Researcher: The target is protein subunit release factor A from Chryseobacterium.

Target sequence: MENKEELTNRLKNLLKRKEEFSILLENFNFQTKKEADQYIKNNQSKFDELKKITEEIREVKFLLMTPQEKNQYLEEQKKLKEKYSGN

Starting nanobody, numbered sequentially along the chain: EVQLVESGGGLVQAGDSLRLSCTASGRLRSNDTVAWFRQAPGKEREFVSVISWSGDQTDYADSVRGRFSISADSAKNTVYLQMNSLKPEDTAVYYCAVGRGYPYLLRKFEDFYDHWGQGTQVTVSS

The predicted pose of the binder on its target:
Amino acid sequence: MENKEELTNRLKNLLKRKEEFSILLENFNFQTKKEADQYIKNNQSKFDELKKITEEIREVKFLLMTPQEKNQYLEEQKKLKEKYSGN
Amino acid sequence: EVQLVESGGGLVQAGDSLRLSCTASGRLRSNDTVAWFRQAPGKEREFVSVISWSGDQTDYADSVRGRFSISADSAKNTVYLQMNSLKPEDTAVYYCAVGRGYPYLLRKFEDFYDHWGQGTQVTVSS
């Protein structure tokens, strides 16, 4: 497994890549939904990559949590699951 | 950092109306997008409605079009979801979220939303 320094560097690089992607996209104010849908279709591999980066960020952030933070996170996820899984 | 708080949920009967509020605790920019998502028990979270913070662009999921209306009040730093003609199928936890960018792109991708509220329960009895 990666050590803390390796995970921290990996997170830093992932956040930089995500930010560069977000900055690129934040200026695309498509005038119609059809234009946006077509852009997404033509660039599907780019959006798939962003999804993978975002998933990896969540994983690395979890791995960097202290035992106390992990316990708190897991308790919060359990409460959310119980709140929404009944009824 | 932006924090979002939803309010206005509750238990109502079919045909009733509710108005949800999403208040941001930080500055939003004109190119930010605010969206409502909902998650019913046992289902994946789904898109409901979206608005640019400037208020110029809005969109809705087909299942709520004509019944729900989204609006923004910049003075109160708040986005509203007016839900009319509620149906039992609208029962869900409703989440607001904020992301950088514009609605027609951001409605398609939850991963573009950096800040999410904790959710407010809406229950519609038949």

Modeller: Structures and binding changes alike come from a model's prediction of each variant's interface, not from measurement.

Researcher: What does swapping the binder's Tyr104 to Ser, in CDR3, do?

Modeller: It is predicted to diminish binding. Tyr104 lies against the target's Gln31, Thr32 and Lys33, and with serine the model cannot place the binder reliably. Serine is probably too small to cover that stretch.

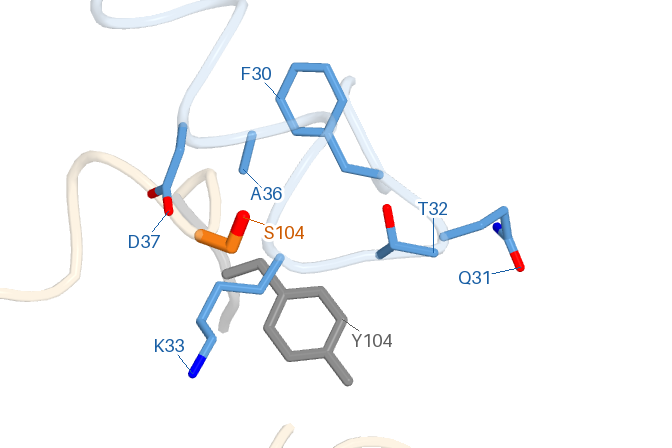
Tyr104 to Ser, overlaid on the earlier pose near target Gln31, Thr32 and Lys33, with the old side chain gray, the new one orange and target residues blue. Each close-up shows one of several predicted models, with close polar atoms joined by dashes; the description keeps to bonds found in a majority of the models.

Researcher: What about Gln57 to Glu with Asp59 to Thr, in CDR2?

Modeller: That design scores below the baseline. Gln57 hydrogen-bonds to target Asn29 and the Phe30 backbone, while Asp59 forms a salt bridge with target Lys33. The swaps remove an amide donor and the bridging charge, and either could explain why the pose becomes uncertain.

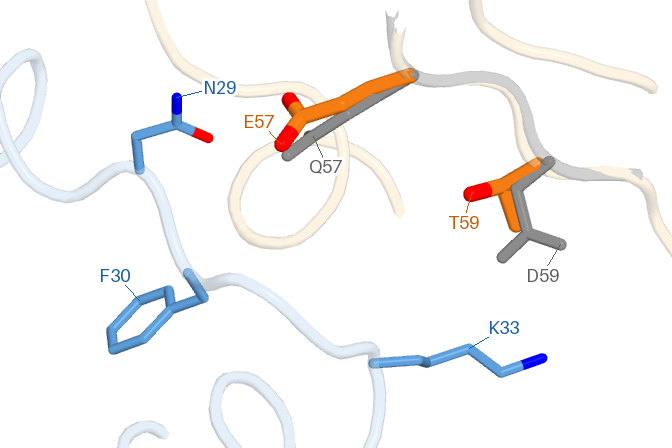
Gln57 to Glu and Asp59 to Thr, overlaid on the earlier pose beside target Asn29, Phe30 and Lys33.

Researcher: And Asp59 to Trp alone?

Modeller: It is predicted to be deleterious. A bulky neutral ring replaces the acid paired with target Lys33, and no dependable pose emerges. The cause could be lost charge or added bulk.

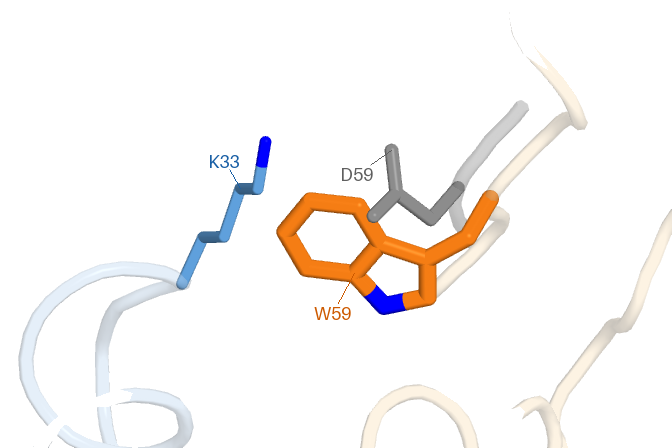
Asp59 to Trp beside target Lys33.

Researcher: In CDR3, how does Leu105 to Ala fare?

Modeller: It comes out behind in the prediction. Leucine rests on the target's Leu25 and Ile40, and alanine leaves the docking unresolved. A methyl group likely covers too little of this hydrophobic patch.

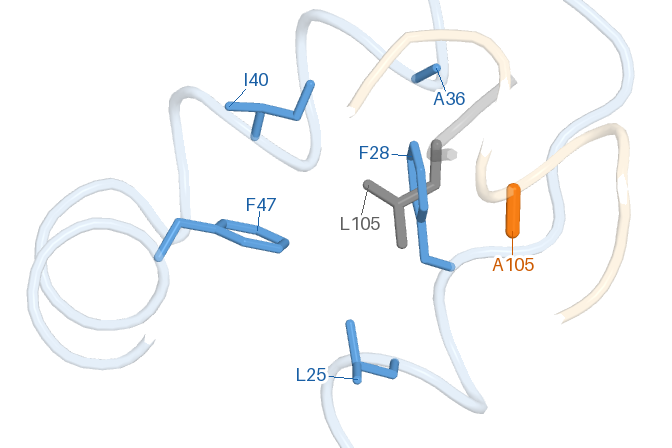
Leu105 to Ala near target Leu25, Ile40 and Phe47.

Researcher: Suppose the swaps are Tyr102 to Trp and Leu105 to Phe.

Modeller: Together they are predicted to diminish binding. Tyr102 sits against target Glu26 and Asn29, and Leu105 against the hydrophobic patch. Both side chains grow, so crowding is plausible, but the modelled complex is too uncertain to show it.

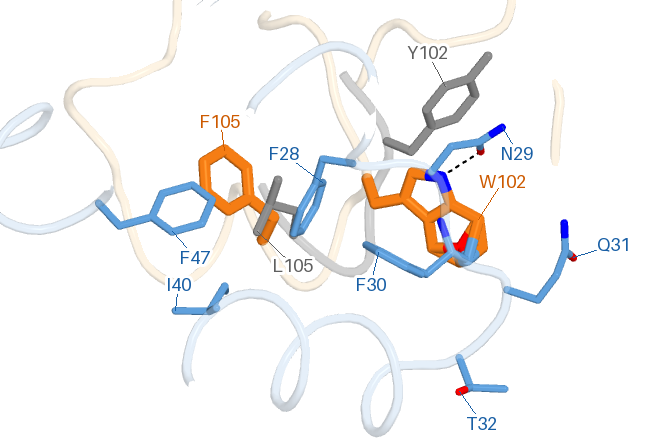
Tyr102 to Trp and Leu105 to Phe among target Phe28, Asn29, Phe30 and Ile40.

Researcher: What of Leu105 to Ala combined with Arg107 to Tyr?

Modeller: This scores below the baseline. Tyrosine removes a positive charge close to target Lys33, which might ease repulsion, but alanine again gives up leucine's hydrophobic reach. As with alanine alone, the binder finds no convincing position.

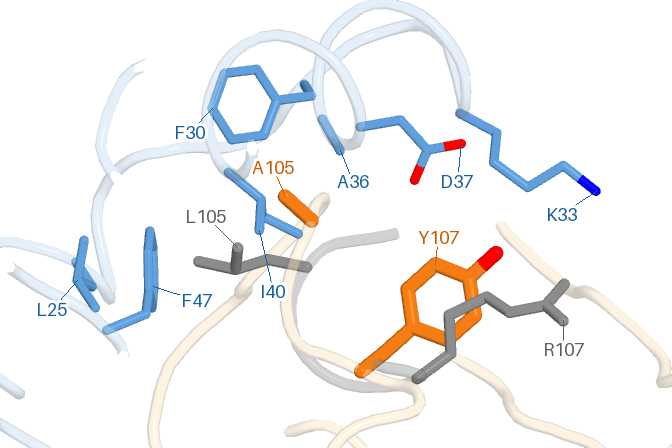
Leu105 to Ala and Arg107 to Tyr, overlaid on the earlier pose near target Leu25, Lys33 and Ile40.

Researcher: How about Gly101 to Ser and Asp111 to Glu?

Modeller: The pair is predicted to be deleterious. Gly101 grazes target Glu26, while Asp111 meets target Thr54 and forms a salt bridge with Arg58. Glutamate keeps the charge, so its length or serine's added bulk may be responsible, though there is no trustworthy pose to tell.

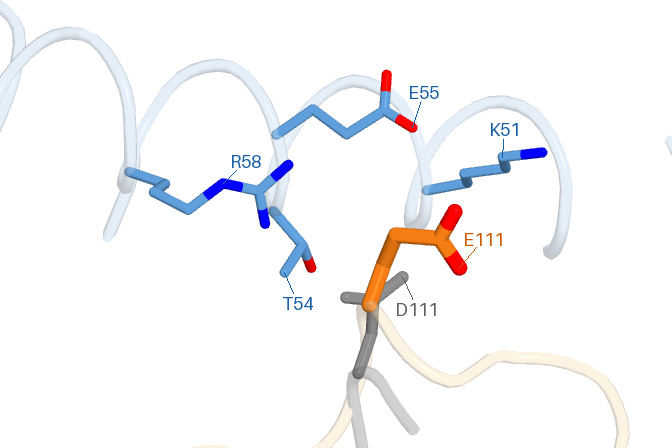
Asp111 to Glu near target Thr54, Glu55 and Arg58.

Researcher: And Asp59 to Tyr with Leu105 to Tyr?

Modeller: That design falls behind in the prediction, with its placement in doubt. It removes the acid facing target Lys33 and puts a large ring with a polar hydroxyl where leucine meets target Leu25 and Ile40. Either could be costly.

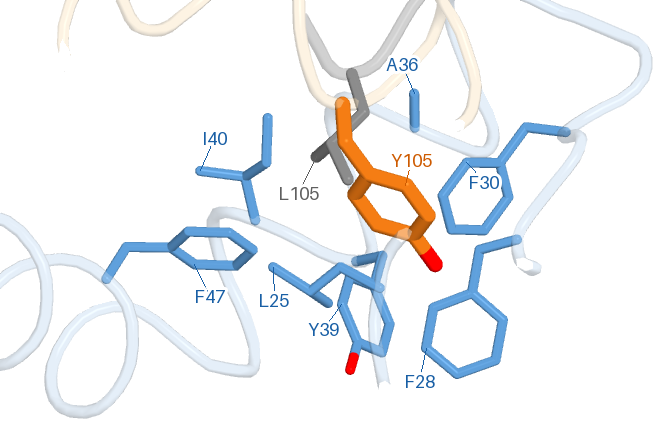
Leu105 to Tyr, overlaid on the earlier pose among target Leu25, Phe30, Tyr39 and Ile40.

Researcher: What happens with Leu105 to Ile?

Modeller: It is predicted to boost binding greatly and becomes the baseline. Isoleucine keeps target Leu25 and Ile40 and also reaches Phe30, Tyr39 and Phe47. It is leucine's size but branches nearer the backbone, which suggests that shape matters in this pocket. Elsewhere, the binder's Asn31 gains a hydrogen bond to target Glu26, its Tyr102 gains one to the target's Phe30 backbone, and its Phe109 reaches target Lys51.

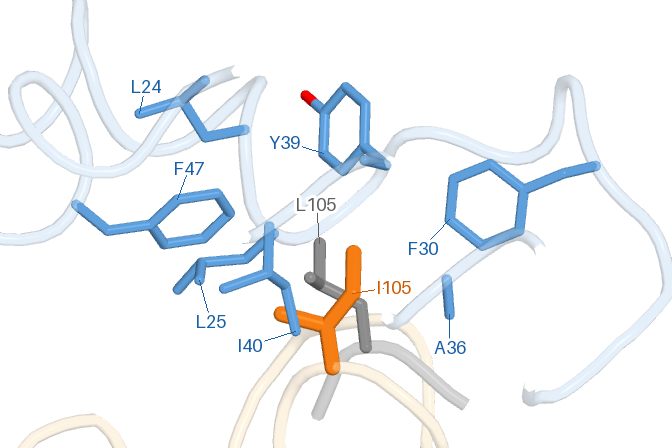
Leu105 to Ile among target Leu25, Phe30, Tyr39, Ile40 and Phe47.

Researcher: On that baseline, what about Asn31 to Arg in CDR1, plus Gln57 to Ile, Tyr102 to His and Lys108 to Asn?

Modeller: The design comes out ahead in the prediction, and all four swaps carry forward. Arg31 hydrogen-bonds to the backbone of target Glu26 and lies against Phe28. His102 retains tyrosine's backbone bond with target Leu25 and its packing against Phe28 and Phe30, but loses the bond to Phe30. Asn108 gives up a salt bridge with target Asp37 and only brushes Ile40. Binder position 57 has no consistent contact just before or after this swap. No single swap can take the credit.

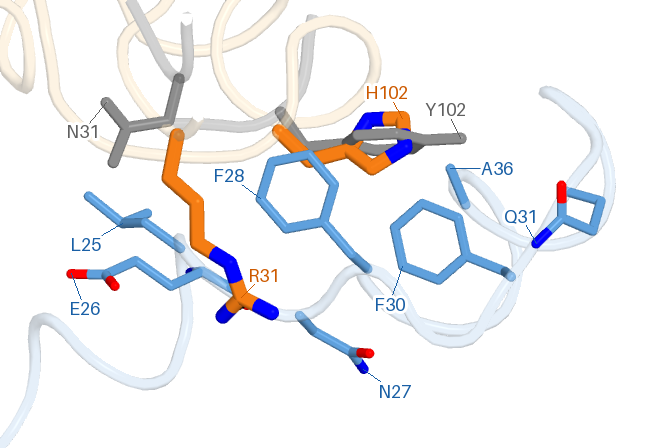
Tyr102 to His and Asn31 to Arg near target Leu25, Glu26, Phe28 and Phe30.

Researcher: How do Leu106 to Ile and Asp114 to Tyr fare?

Modeller: They score below the baseline. Either residue at 106 only skims target Leu25, whereas Tyr114 loses aspartate's salt bridge with target Lys18 and finds no regular partner. The binder's Phe109 also loses target Phe47. The missing bridge is a plausible cause, but it is not isolated.

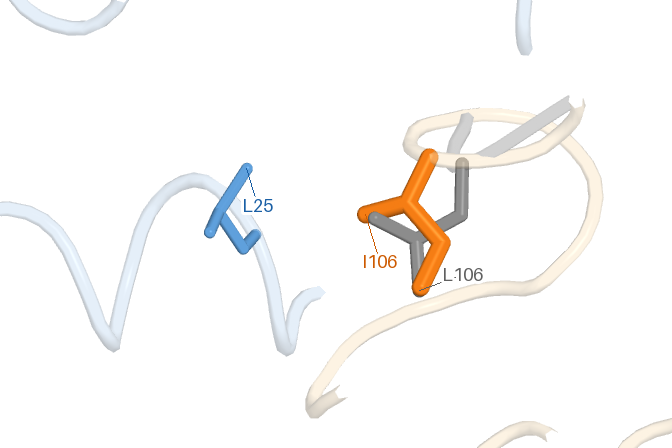
Leu106 to Ile beside target Leu25.

Researcher: And Gly101 to Leu with His102 to Met?

Modeller: They are predicted to diminish binding sharply, leaving no reliable pose. Gly101 lies at the edge of target Leu25, Glu26 and Phe28, where leucine may not fit. Methionine also lacks the flat ring that His102 sets against target Phe28 and Phe30.

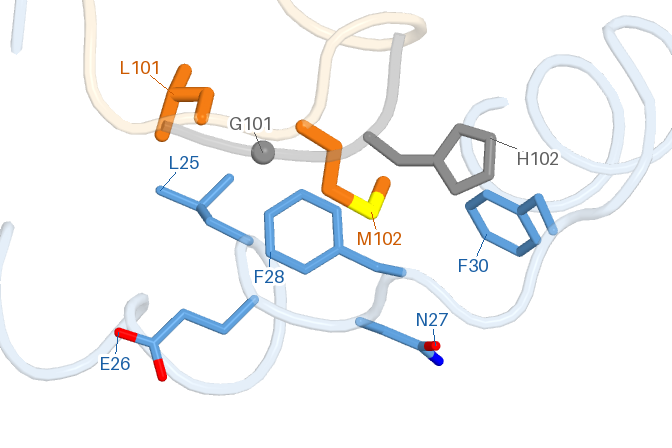
His102 to Met and Gly101 to Leu near target Leu25, Glu26, Phe28 and Phe30.

Researcher: What about Asp59 to Tyr, Gly101 to Val, Tyr104 to His and Asp114 to Asn?

Modeller: That design scores far below the baseline. It removes the acids paired with target Lys33 and Lys18, adds bulk at 101, and shrinks the ring lying on target Thr32, Lys33 and Ala36. The resulting structure is too uncertain to separate these effects.

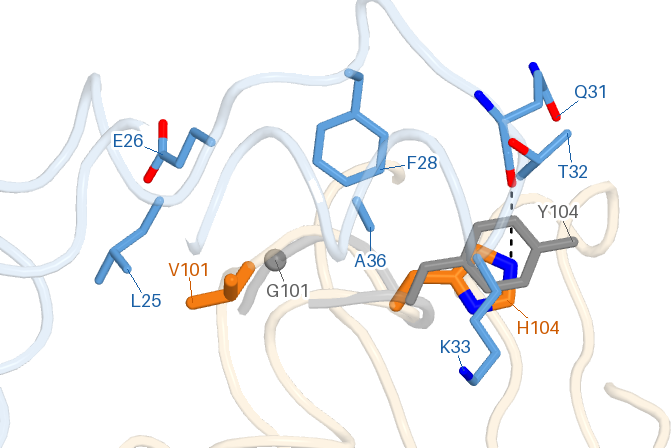
Tyr104 to His and Gly101 to Val near target Glu26, Phe28, Thr32 and Lys33.

Researcher: Consider Arg31 to Val, Gly101 to Val, His102 to Gln and Ile105 to Trp.

Modeller: The set is predicted to be strongly deleterious, and the model settles on no clear arrangement. Valine's side chain cannot hydrogen-bond to target Glu26, glutamine offers no ring to target Phe28 and Phe30, and tryptophan may overfill isoleucine's pocket. Any of these, or losing glycine, could contribute.

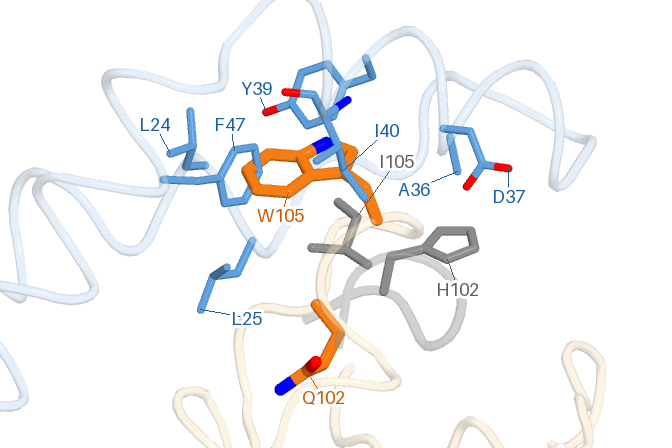
Ile105 to Trp and His102 to Gln, overlaid on the earlier pose near target Leu25, Tyr39, Ile40 and Phe47.

Researcher: What does Gly101 to Lys do by itself?

Modeller: It comes out far behind in the prediction. Lysine makes fuller contact with target Leu25 and Glu26 than glycine does, but its neighbours pay. The binder's Arg31 and His102 lose their hydrogen bonds to the target backbone, and its Arg100 stops packing against Glu26. Glycine's small size or flexibility probably lets the loop sit close, consistent with every design that replaces it falling behind.

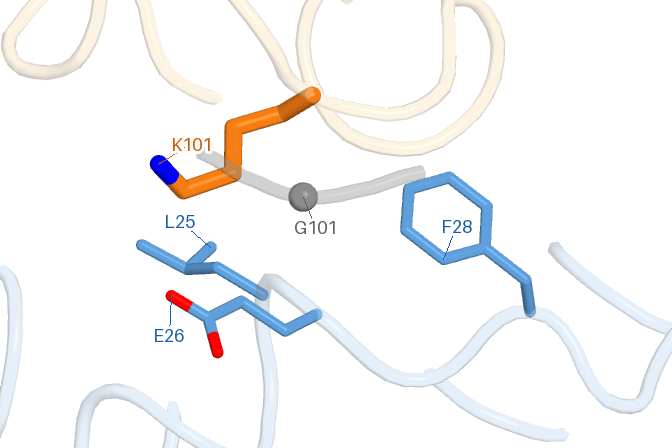
Gly101 to Lys beside target Leu25, Glu26 and Phe28.

Researcher: And Phe112 to Ile, further along CDR3?

Modeller: It is predicted to diminish binding. Phenylalanine spans target Leu25, Leu50 and Lys51, while isoleucine keeps the leucines but misses Lys51. The binder's Ile57 and Pro103 pick up target Phe28 without making up the difference, so the ring's reach seems useful.

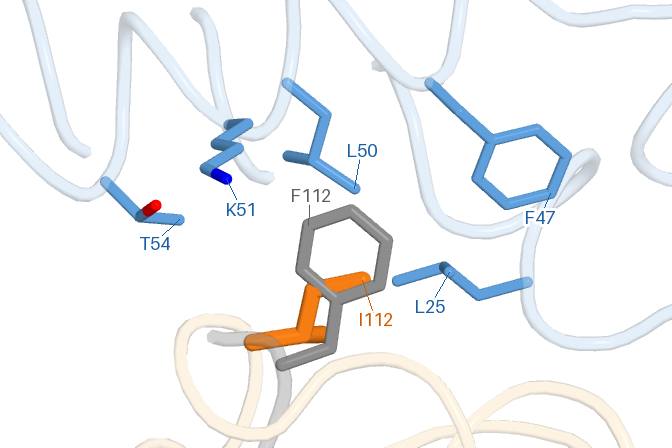
Phe112 to Ile near target Leu25, Leu50 and Lys51.

Researcher: How about Arg31 to His with Tyr104 to Leu?

Modeller: The pair is predicted to be beneficial, and both are kept. His31 hydrogen-bonds to target Glu26 and rests against it as well as Phe28. Leu104 covers target Gln31 and Thr32, where tyrosine covers Thr32, Lys33 and Ala36. The binder's His102 gains a bond to the Phe30 backbone, and its Pro103 and Asn108 settle against target Phe28 and Ile40, respectively. A closer loop fit may outweigh the loss of Asp59's salt bridge to target Lys33, though neither swap is isolated.

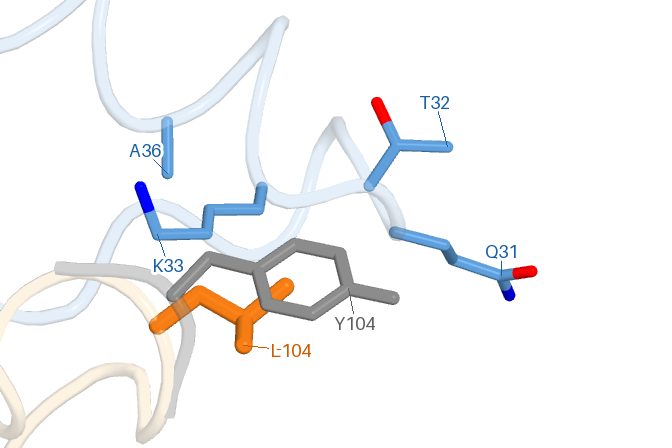
Tyr104 to Leu near target Gln31, Thr32, Lys33 and Ala36.

Researcher: Which design is best overall?

Modeller: That one, which is predicted to bind far better than the start. It carries Asn31 to His, Gln57 to Ile, Tyr102 to His, Tyr104 to Leu, Leu105 to Ile and Lys108 to Asn.

Final sequence: EVQLVESGGGLVQAGDSLRLSCTASGRLRSHDTVAWFRQAPGKEREFVSVISWSGDITDYADSVRGRFSISADSAKNTVYLQMNSLKPEDTAVYYCAVGRGHPLILRNFEDFYDHWGQGTQVTVSS

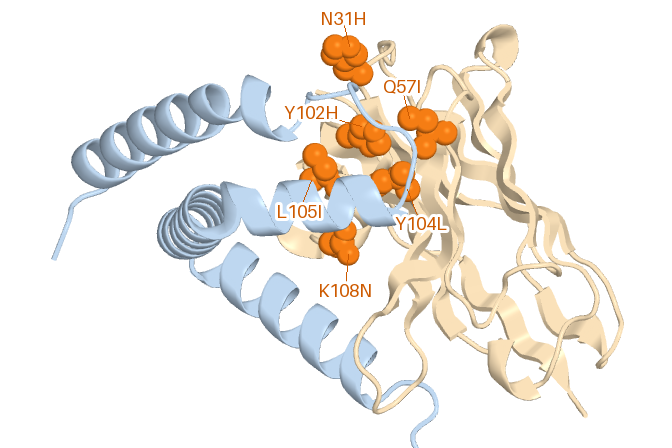
The final complex, with the target pale blue, the binder pale orange and side chains that differ from the start as orange spheres.

Researcher: What does this target want from a binder?

Modeller: The predictions favor a CDR3 shaped to the hydrophobic surface around target Leu25, Phe30, Tyr39, Ile40 and Phe47. Single swaps give the clearest support for isoleucine at binder position 105, an aromatic ring at 112 and glycine at 101. The binder's Phe109 shares that surface but is never varied.

With less certainty, since they arrive in combinations, the predictions favor histidines at 31 and 102, which pack and hydrogen-bond along target Leu25 to Phe30, and leucine at 104. Around this core, the binder's Arg100, Asp111 and Asp114 pair with target Glu26, Arg58 and Lys18, respectively.

They disfavor adding a side chain at 101, serine at 104, alanine at 105 and isoleucine at 112. Designs with aromatics at 105 or without the acid at 114 also fall behind, though always alongside other swaps. Replacing Asp59 never comes out ahead either, even though the best design does without its salt bridge.